Mutating a minibinder against a Bdellovibrio DUF4189 protein

The target is a DUF4189 domain-containing protein from Bdellovibrio, possibly a single domain of it.

Target sequence: MKKWIASLAILFMSELAAAAWGAIAYDTTTGAWGLSWGWYNQQQAESTAISYCGQPNCRVYITGQNTYLSLATSNYDKSWAGFGRATVKYESMYWSMYYCNQGYYSCTLKASFPTNQ

Starting minibinder: MDKYKEIDLTKEEFFKLYKISIENGDEPNGIYDSDNPNIGTYFFKLPDSDKYVLGLFDEDNEEFVKSYLIPSEKELFKALAEL

A model of the two together, with the target as the first chain:
Amino acid sequence: MKKWIASLAILFMSELAAAAWGAIAYDTTTGAWGLSWGWYNQQQAESTAISYCGQPNCRVYITGQNTYLSLATSNYDKSWAGFGRATVKYESMYWSMYYCNQGYYSCTLKASFPTNQ
Amino acid sequence: MDKYKEIDLTKEEFFKLYKISIENGDEPNGIYDSDNPNIGTYFFKLPDSDKYVLGLFDEDNEEFVKSYLIPSEKELFKALAEL
């Protein structure tokens, strides 16, 4: 009886930790962007990121659960951005810069954040 | 950041090397918009080198308060992630 309750509580807390979604939305025409984190539902994370991005052409380009998300944007072309996802912050940052540089040399690393803040 | 060699670059010296790195197509190079709005974080691959430079620019005083020589791309991103 008590052993089962303790095991169930551990599983329940693990599920709560795994429910932290985040997203990055970007508008390739204006360069607007929006971030979201800490959502239990992926769709809520995506909708929130779009809302913060605040422009008609905002779209979600990356989402993740219990991970780091990073955004880098081109300093020359608003239509180009790089998005990174990794469980280690510096790897997420690396990938965002890597993909942004595929289009253009100079990029600004705009954000890097954990979805489970 | 304690483990990286500090280097003494003036604003003019720093941005000269920064521009050369960009013009050469050396990667990565750019700015990190960290949580500290008073500090501009600039980084670039040192021209003709396998090393990188990371500079902390005081926006109010318009000078670099610290610049670091970073031995690899991986260490550069580890350093950026600490900011």
């Amino acid at each position: 009886m008590k052993k089962w309750i303790a095991s169930l509580a551990i599983l329940f807390m693990s599920e709560l930790a795994a429910a932290a979604w985040g997203a990055i939305a970007y508008d390739t025409t204006t360069g607007a962007w929006g971030l979201s984190w800490g959502w239990y539902n992926q769709q809520q994370a995506e909708s929130t990121a779009i809302s913060y991005c605040g422009q008609p052409n905002c779209r979600v380009y990356i989402t993740g659960q219990n991970t780091y998300l990073s955004l880098a944007t081109s300093n020359y072309d608003k239509s180009w951005a790089g998005f990174g996802r990794a469980t280690v912050k510096y790897e997420s940052m690396y990938w965002s810069m890597y993909y942004c540089n595929q289009g253009y040399y100079s990029c600004t690393l705009k954000a890097s954040f954990p979805t489970n803040q | 950041m304690d483990k990286y060699k500090e280097i003494d670059l003036t604003k003019e010296e720093f941005f000269k090397l920064y521009k050369i790195s960009i013009e050469n197509g050396d990667e990565p190079n750019g700015i990190y918009d960290s949580d500290n709005p008073n500090i501009g974080t600039y980084f670039f691959k040192l021209p003709d080198s396998d090393k990188y430079v990371l500079g902390l620019f005081d926006e109010d005083n318009e000078e670099f308060v610290k610049s670091y020589l970073i031995p690899s791309e991986k260490e550069l991103f580890k350093a950026l992630a600490e900011l």

Every structure and effect described here comes from computer predictions assessed at the interface, and none is measured.

1. What does D33E, in the binder's first strand, do to the starting design? Predicted binding is improved. D33 makes a backbone hydrogen bond with the target's L109 and lies against its K110, forming a salt bridge. Glutamate preserves all of this and also reaches the target's T108. Its extra methylene probably lets it cover more of the target strand while keeping the charges paired. This mutant becomes the incumbent, the design that the next mutation is made in and compared with.

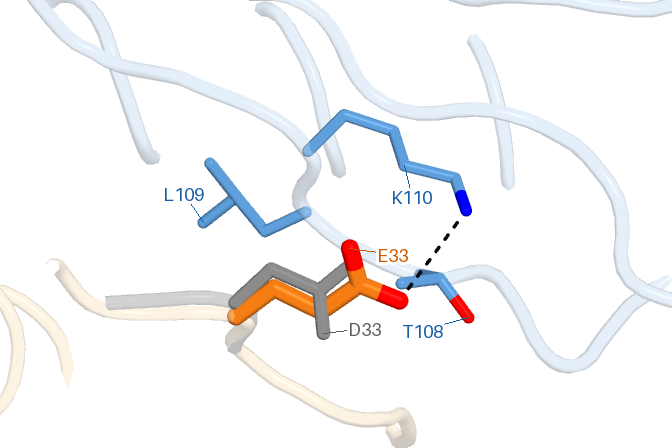
D33E beside target T108, L109 and K110, with the old side chain in gray, the new one in orange and target residues in blue. Only one of the repeated predictions is pictured each time, with dashes for its possible hydrogen bonds; some don't hold up in repeat predictions, and the text doesn't count them.

2. How does A81G, in the binder's second helix, compare with the incumbent? It is expected to hurt. The alanine methyl rests against K89 and Y90 of the target helix, whereas glycine only grazes these and M93. The binder's L80 settles onto M93, but its K74 leaves Y90. Losing the methyl probably loosens the fit, and glycine also tends to destabilize helices. A81 stays.

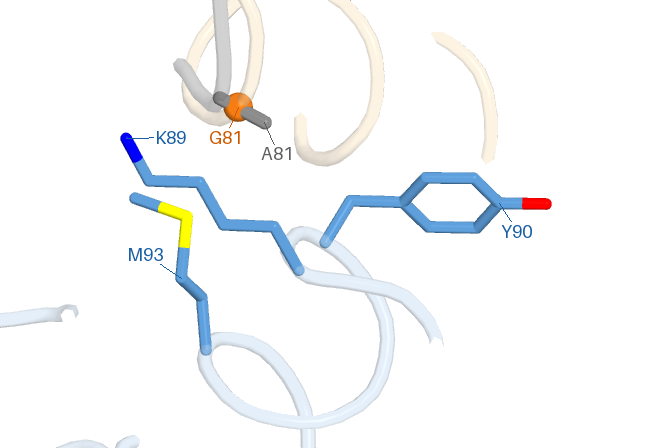
A81G with target K89, Y90 and M93.

3. Suppose the binder's first strand takes I31S: what follows? Predicted affinity is lower. In the incumbent, the backbone of I31 hydrogen-bonds to both C107 and L109 of the target, but with serine the C107 bond is gone. Isoleucine's branched side chain favors an extended strand, so it may help hold the backbone in position for pairing. The mutation is dropped.

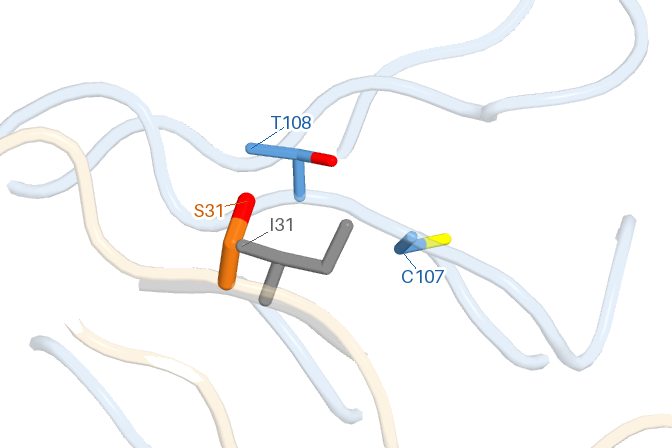
I31S with target C107 and T108.

4. What comes of F43L, in the binder's second strand? The mutant is far less likely to bind, by the model. F43 lies against the target's M97, and aromatic rings make good partners for methionine's sulfur-containing side chain. With leucine the complex cannot be placed reliably, so there are no new contacts to interpret. Hydrophobicity alone seems insufficient here, and F43 is retained.

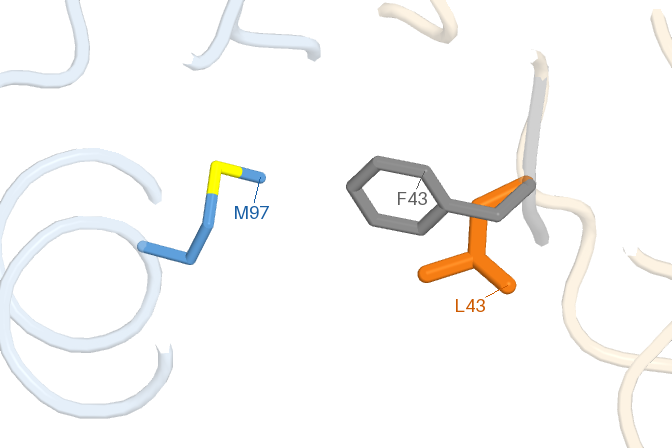
F43L, laid onto the earlier design's pose, with target M97.

5. Does Y18H, in the binder's first helix, change the prediction? Yes, predicted binding is reduced. Y18 just brushes S106 in a target loop, and the smaller histidine has no consistent contact with the target. So faint a contact explains little, although tyrosine might also support the binder's own fold. The incumbent stands.

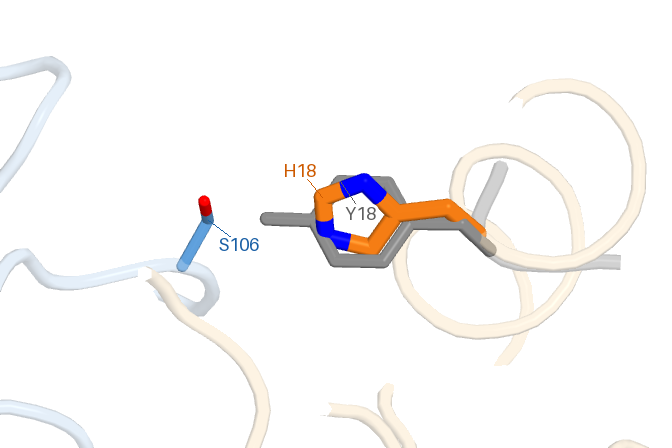
Y18H with target S106.

6. What is the effect of P28F, in the binder loop before the first strand? This mutation is expected to help. Proline only skims the target's N101, while phenylalanine lies against Y94, M97 and Y98 on the target helix. These tyrosines and the methionine offer a broad, largely nonpolar surface well suited to an aromatic ring, which probably accounts for the gain. The binder's E73 loses its contact with Y94 along the way. The incumbent now carries D33E and P28F.

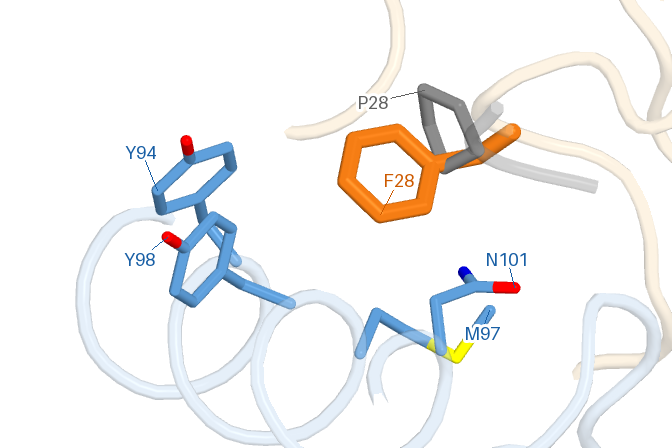
P28F with target Y94, M97, Y98 and N101.

7. How does S34T fare, in the binder loop after the first strand? Predicted binding is essentially unchanged. Neither serine nor threonine holds a contact with the target, so the added methyl has no obvious partner. Elsewhere the binder's E73 returns to the target's Y94, with no evident benefit. S34 is left as it is.

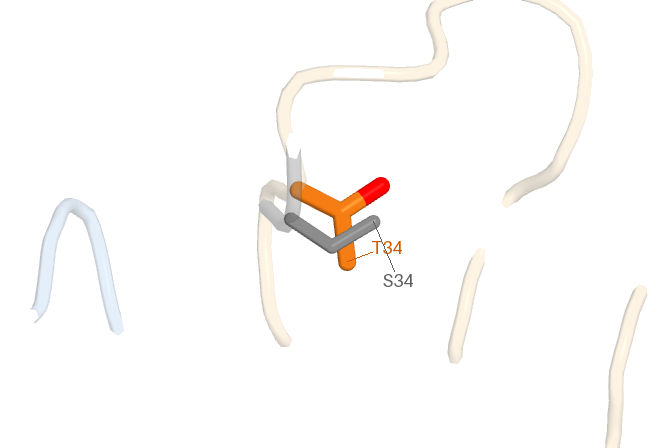
S34T, with no target residue close enough to be drawn.

8. What happens with L80Y, in the binder's second helix? Predicted affinity is much lower. L80 sits at the fringe of the target's M93, and the tyrosine mutant yields no trustworthy arrangement of the complex. A larger, rigid ring with a polar tip may not fit where the two helices meet, but without a reliable structure that remains a guess. Leucine stays.

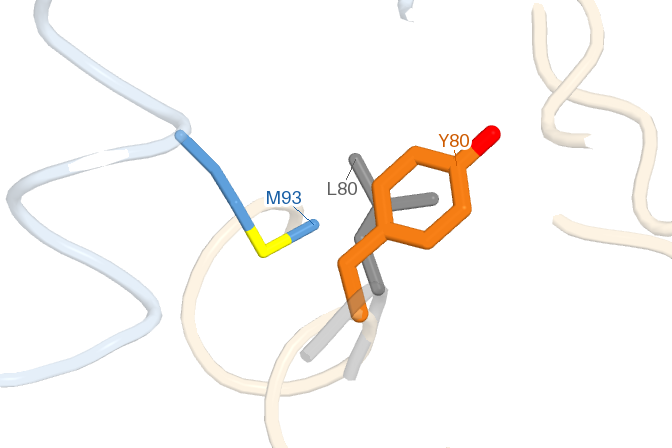
L80Y with target M93.

9. Where does G30A, in the binder's first strand, leave the design? It is expected to hurt a great deal. Glycine makes only glancing contact with the target's C107, while alanine presses against it. Closer contact is therefore not always useful: the methyl may crowd the strands where they pair, or the binder may need a backbone shape that glycine adopts more easily. G30 is kept.

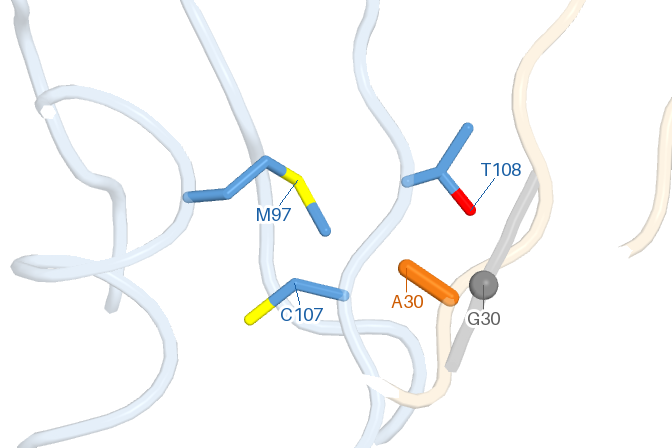
G30A with target M97, C107 and T108.

10. Does E73V, in the binder's second helix, make a difference? Hardly any, as predicted affinity stays about level. E73 is only marginally in touch with the target's Y94, and valine sits more firmly against the ring. That nonpolar contact looks sensible, but it may add little when the binder's F28 and F77 already cover Y94. The incumbent keeps E73.

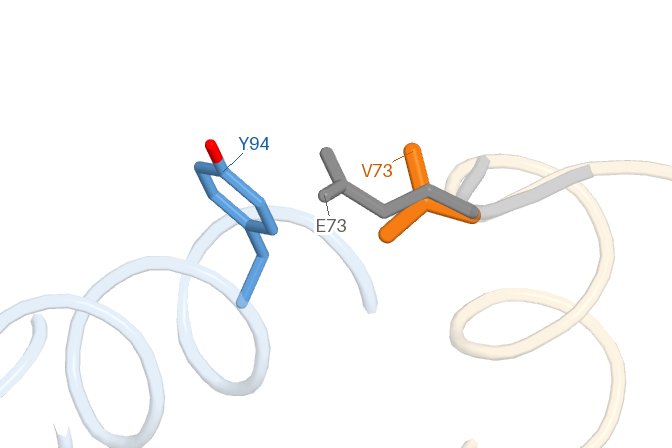
E73V with target Y94, the old binder being laid onto the new pose.

11. What does the model make of F43I, in the binder's second strand? Predicted binding is sharply reduced. Isoleucine loses phenylalanine's contact with the target's M97 and finds no lasting replacement. The binder's Y32 shifts from M93 to M97, and its E73 meets Y94, but these adjustments do not compensate. As with leucine, a smaller aliphatic side chain seems unable to stand in for the ring. The mutant is set aside.

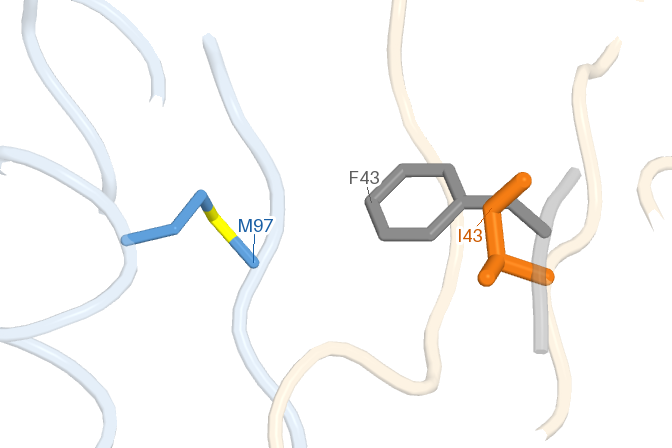
F43I with target M97.

12. How does K78Y, in the binder's second helix, turn out? By the model, this mutant is less likely to bind. Tyrosine lies against the target's Y90 just as lysine does, but the binder's K74 and F77 both lose their hold on that ring, while L80 gains contact with M93. The bulkier residue may disturb the way its neighbors gather around Y90, where lysine's slender, flexible chain fits readily. K78 remains.

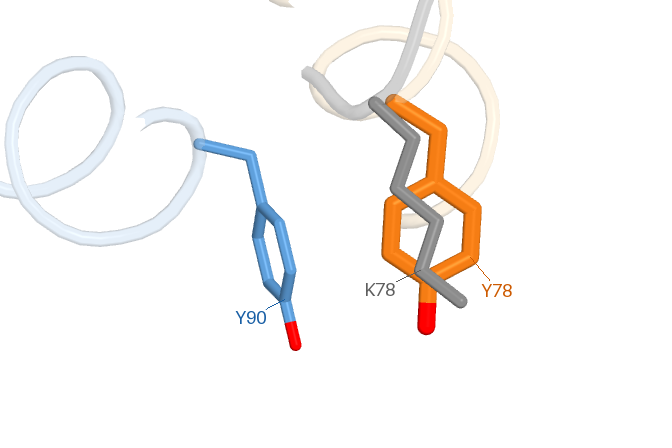
K78Y with target Y90.

13. What results from N29T, in the binder loop leading into the first strand? Predicted affinity is higher. Asparagine lightly brushes the target's M97, Y105, S106 and C107, and threonine keeps just the faint contacts with S106 and C107. The contacts do not explain the gain. One possibility is that threonine, being branched near the backbone, steadies the entry into the strand. N29T joins D33E and P28F in the incumbent.

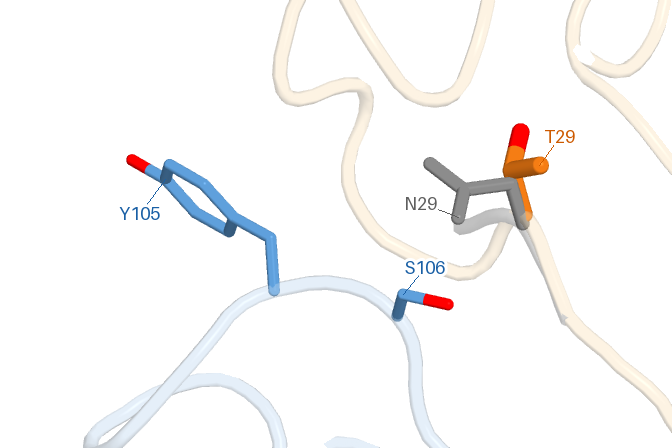
N29T with target Y105 and S106.

14. What about G25I, in the loop after the binder's first helix? The mutation is expected to hurt. Glycine sits just within reach of the target's Y105. Isoleucine instead leans on Y104, and the binder's E27 comes away from N101. A branched side chain restricts the backbone, so the new contact may come at the cost of the loop's shape. Glycine is retained.

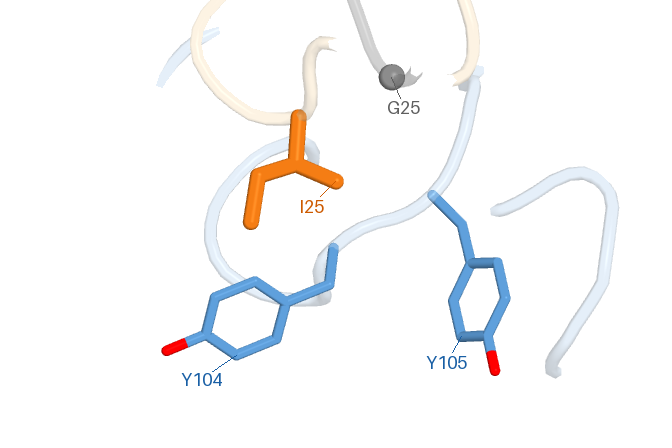
G25I with target Y104 and Y105.

15. How does the incumbent respond to F28L, in the same binder loop? Predicted affinity falls steeply. Leucine still meets the target's Y94 and M97 but does not reach Y98 as phenylalanine does, and the binder's E27 loses N101. Together with the proline comparison, this suggests that the site rewards a broad ring able to span the patch. F28 stays.

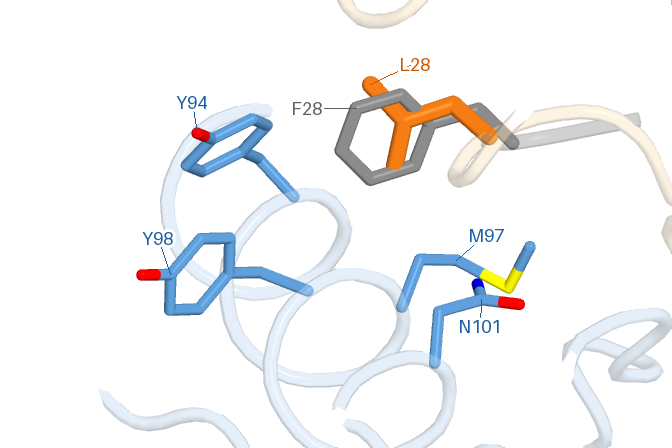
F28L with target Y94, M97, Y98 and N101.

16. What is the outcome of F43Q, in the binder's second strand? Binding becomes much less likely, by the model. The contact between F43 and the target's M97 disappears, and glutamine forms no stable one of its own. Since leucine and isoleucine also fare badly, polarity cannot be the whole reason. What they all lack is the large, flat ring, which may both cover M97 and brace the binder. The incumbent is unaltered.

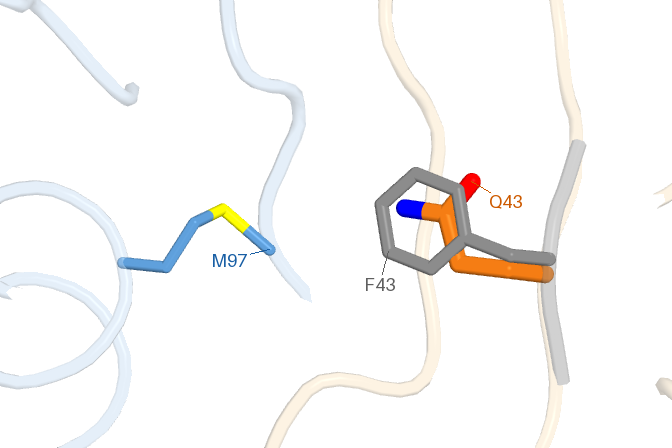
F43Q with target M97.

17. What does K78R do in the binder's second helix? Predicted binding is reduced. Arginine keeps lysine's charge and its contact with the target's Y90, and even adds a hydrogen bond to that residue. Elsewhere, however, the binder's I22 parts from the target's S106. The local contacts do not account for the decline, though, as with tyrosine, a bulkier end group may shift how the binder sits. Lysine is kept.

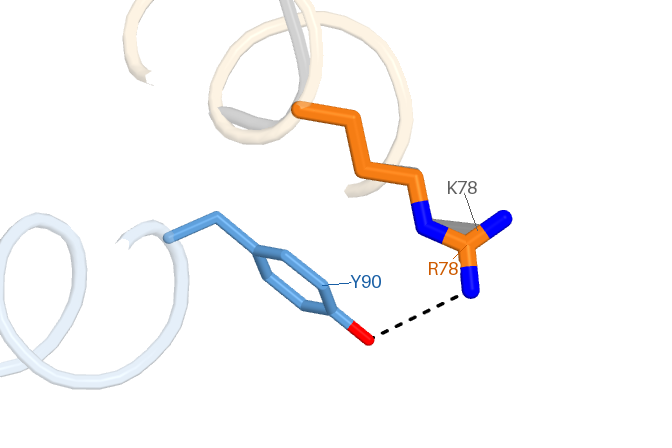
K78R with target Y90.

18. How does E33G, in the binder's first strand, affect the prediction? It is expected to hurt badly. The backbone hydrogen bond with the target's L109 survives, but the salt bridge to K110 and the packing against T108 and K110 go with the side chain. Read alongside D33E, this suggests that both charge and reach matter, although glycine may also make the strand too flexible. E33 stays.

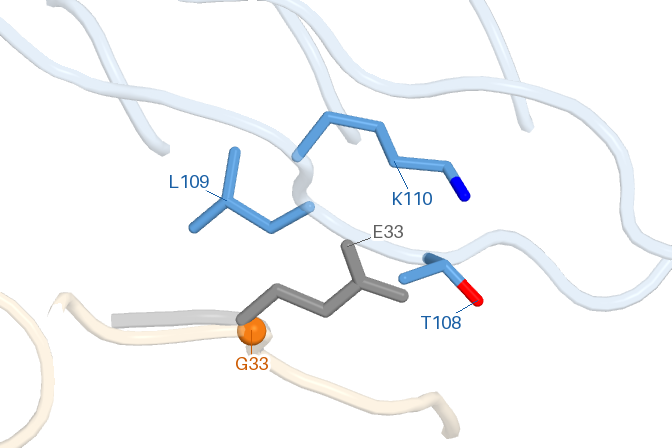
E33G with target T108, L109 and K110.

19. What follows from E27N, in the loop between the binder's first helix and first strand? Predicted affinity is much the same. Glutamate rests against the target's N101, which the shorter, neutral asparagine only grazes. Neither the charge nor the close contact seems essential, so losing N101 may not be the main problem with G25I or F28L. The incumbent is retained.

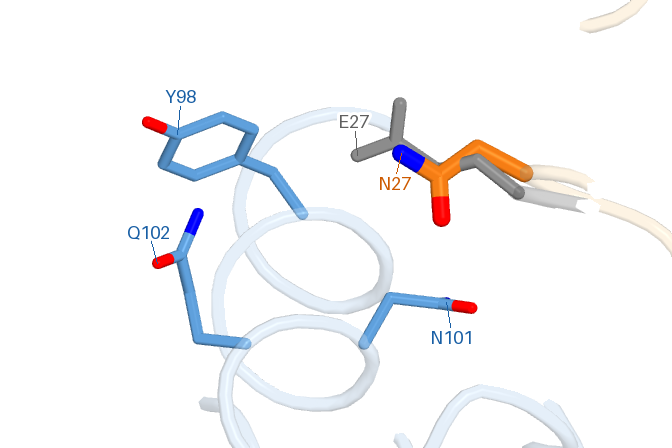
E27N with target Y98, N101 and Q102.

The best design overall carries P28F, N29T and D33E. Its predicted binding is greatly improved over the starting design, and its interface is modelled with confidence.

Final sequence: MDKYKEIDLTKEEFFKLYKISIENGDEFTGIYESDNPNIGTYFFKLPDSDKYVLGLFDEDNEEFVKSYLIPSEKELFKALAEL

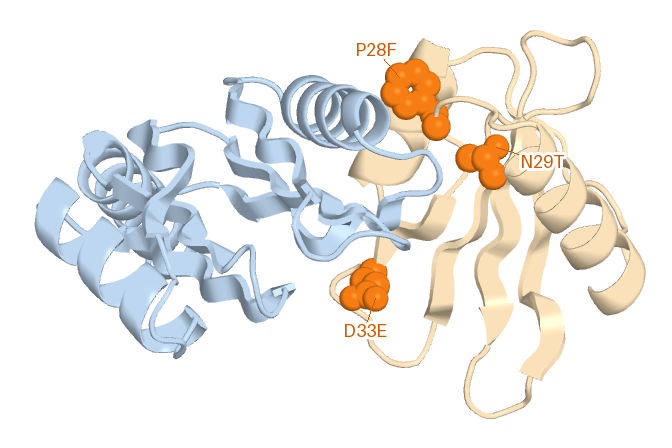
The whole final complex, with the target in pale blue, the binder in pale orange and the side chains that differ from the start as orange spheres.

Against this target, the predictions favor a binder that pairs with an exposed strand and covers the neighboring helix. Along the strand, binder positions 31 and 33 make backbone hydrogen bonds with the target's C107 and L109. Isoleucine is preferred to serine at 31. Position 33 does best with glutamate, long enough to touch the target's T108 while forming a salt bridge with K110. Leading into this strand, threonine is favored over asparagine at 29 and glycine over alanine at 30.

On the target helix, the predictions favor aromatic cover around M97. The binder's F28 spans Y94, M97 and Y98, and F43 also meets M97, with neither matched by any alternative tried. The binder's F77 lies across Y90, M93, Y94 and M97, and its Y32 meets M93 and L109, though these positions are untested. Near the target's K89, Y90 and M93, the preferred binder residues are lysine at 78, leucine at 80 and alanine at 81.

The changes to avoid, by the model, are removing the rings at binder positions 28 and 43, replacing Y18 with histidine, putting glycine at 33 or 81, and adding bulk at 25, 30, 78 or 80. Positions 27, 34 and 73 tolerate the substitutions tried. An added contact or hydrogen bond does not guarantee higher predicted affinity, and it needs to be weighed against whatever shifts around it.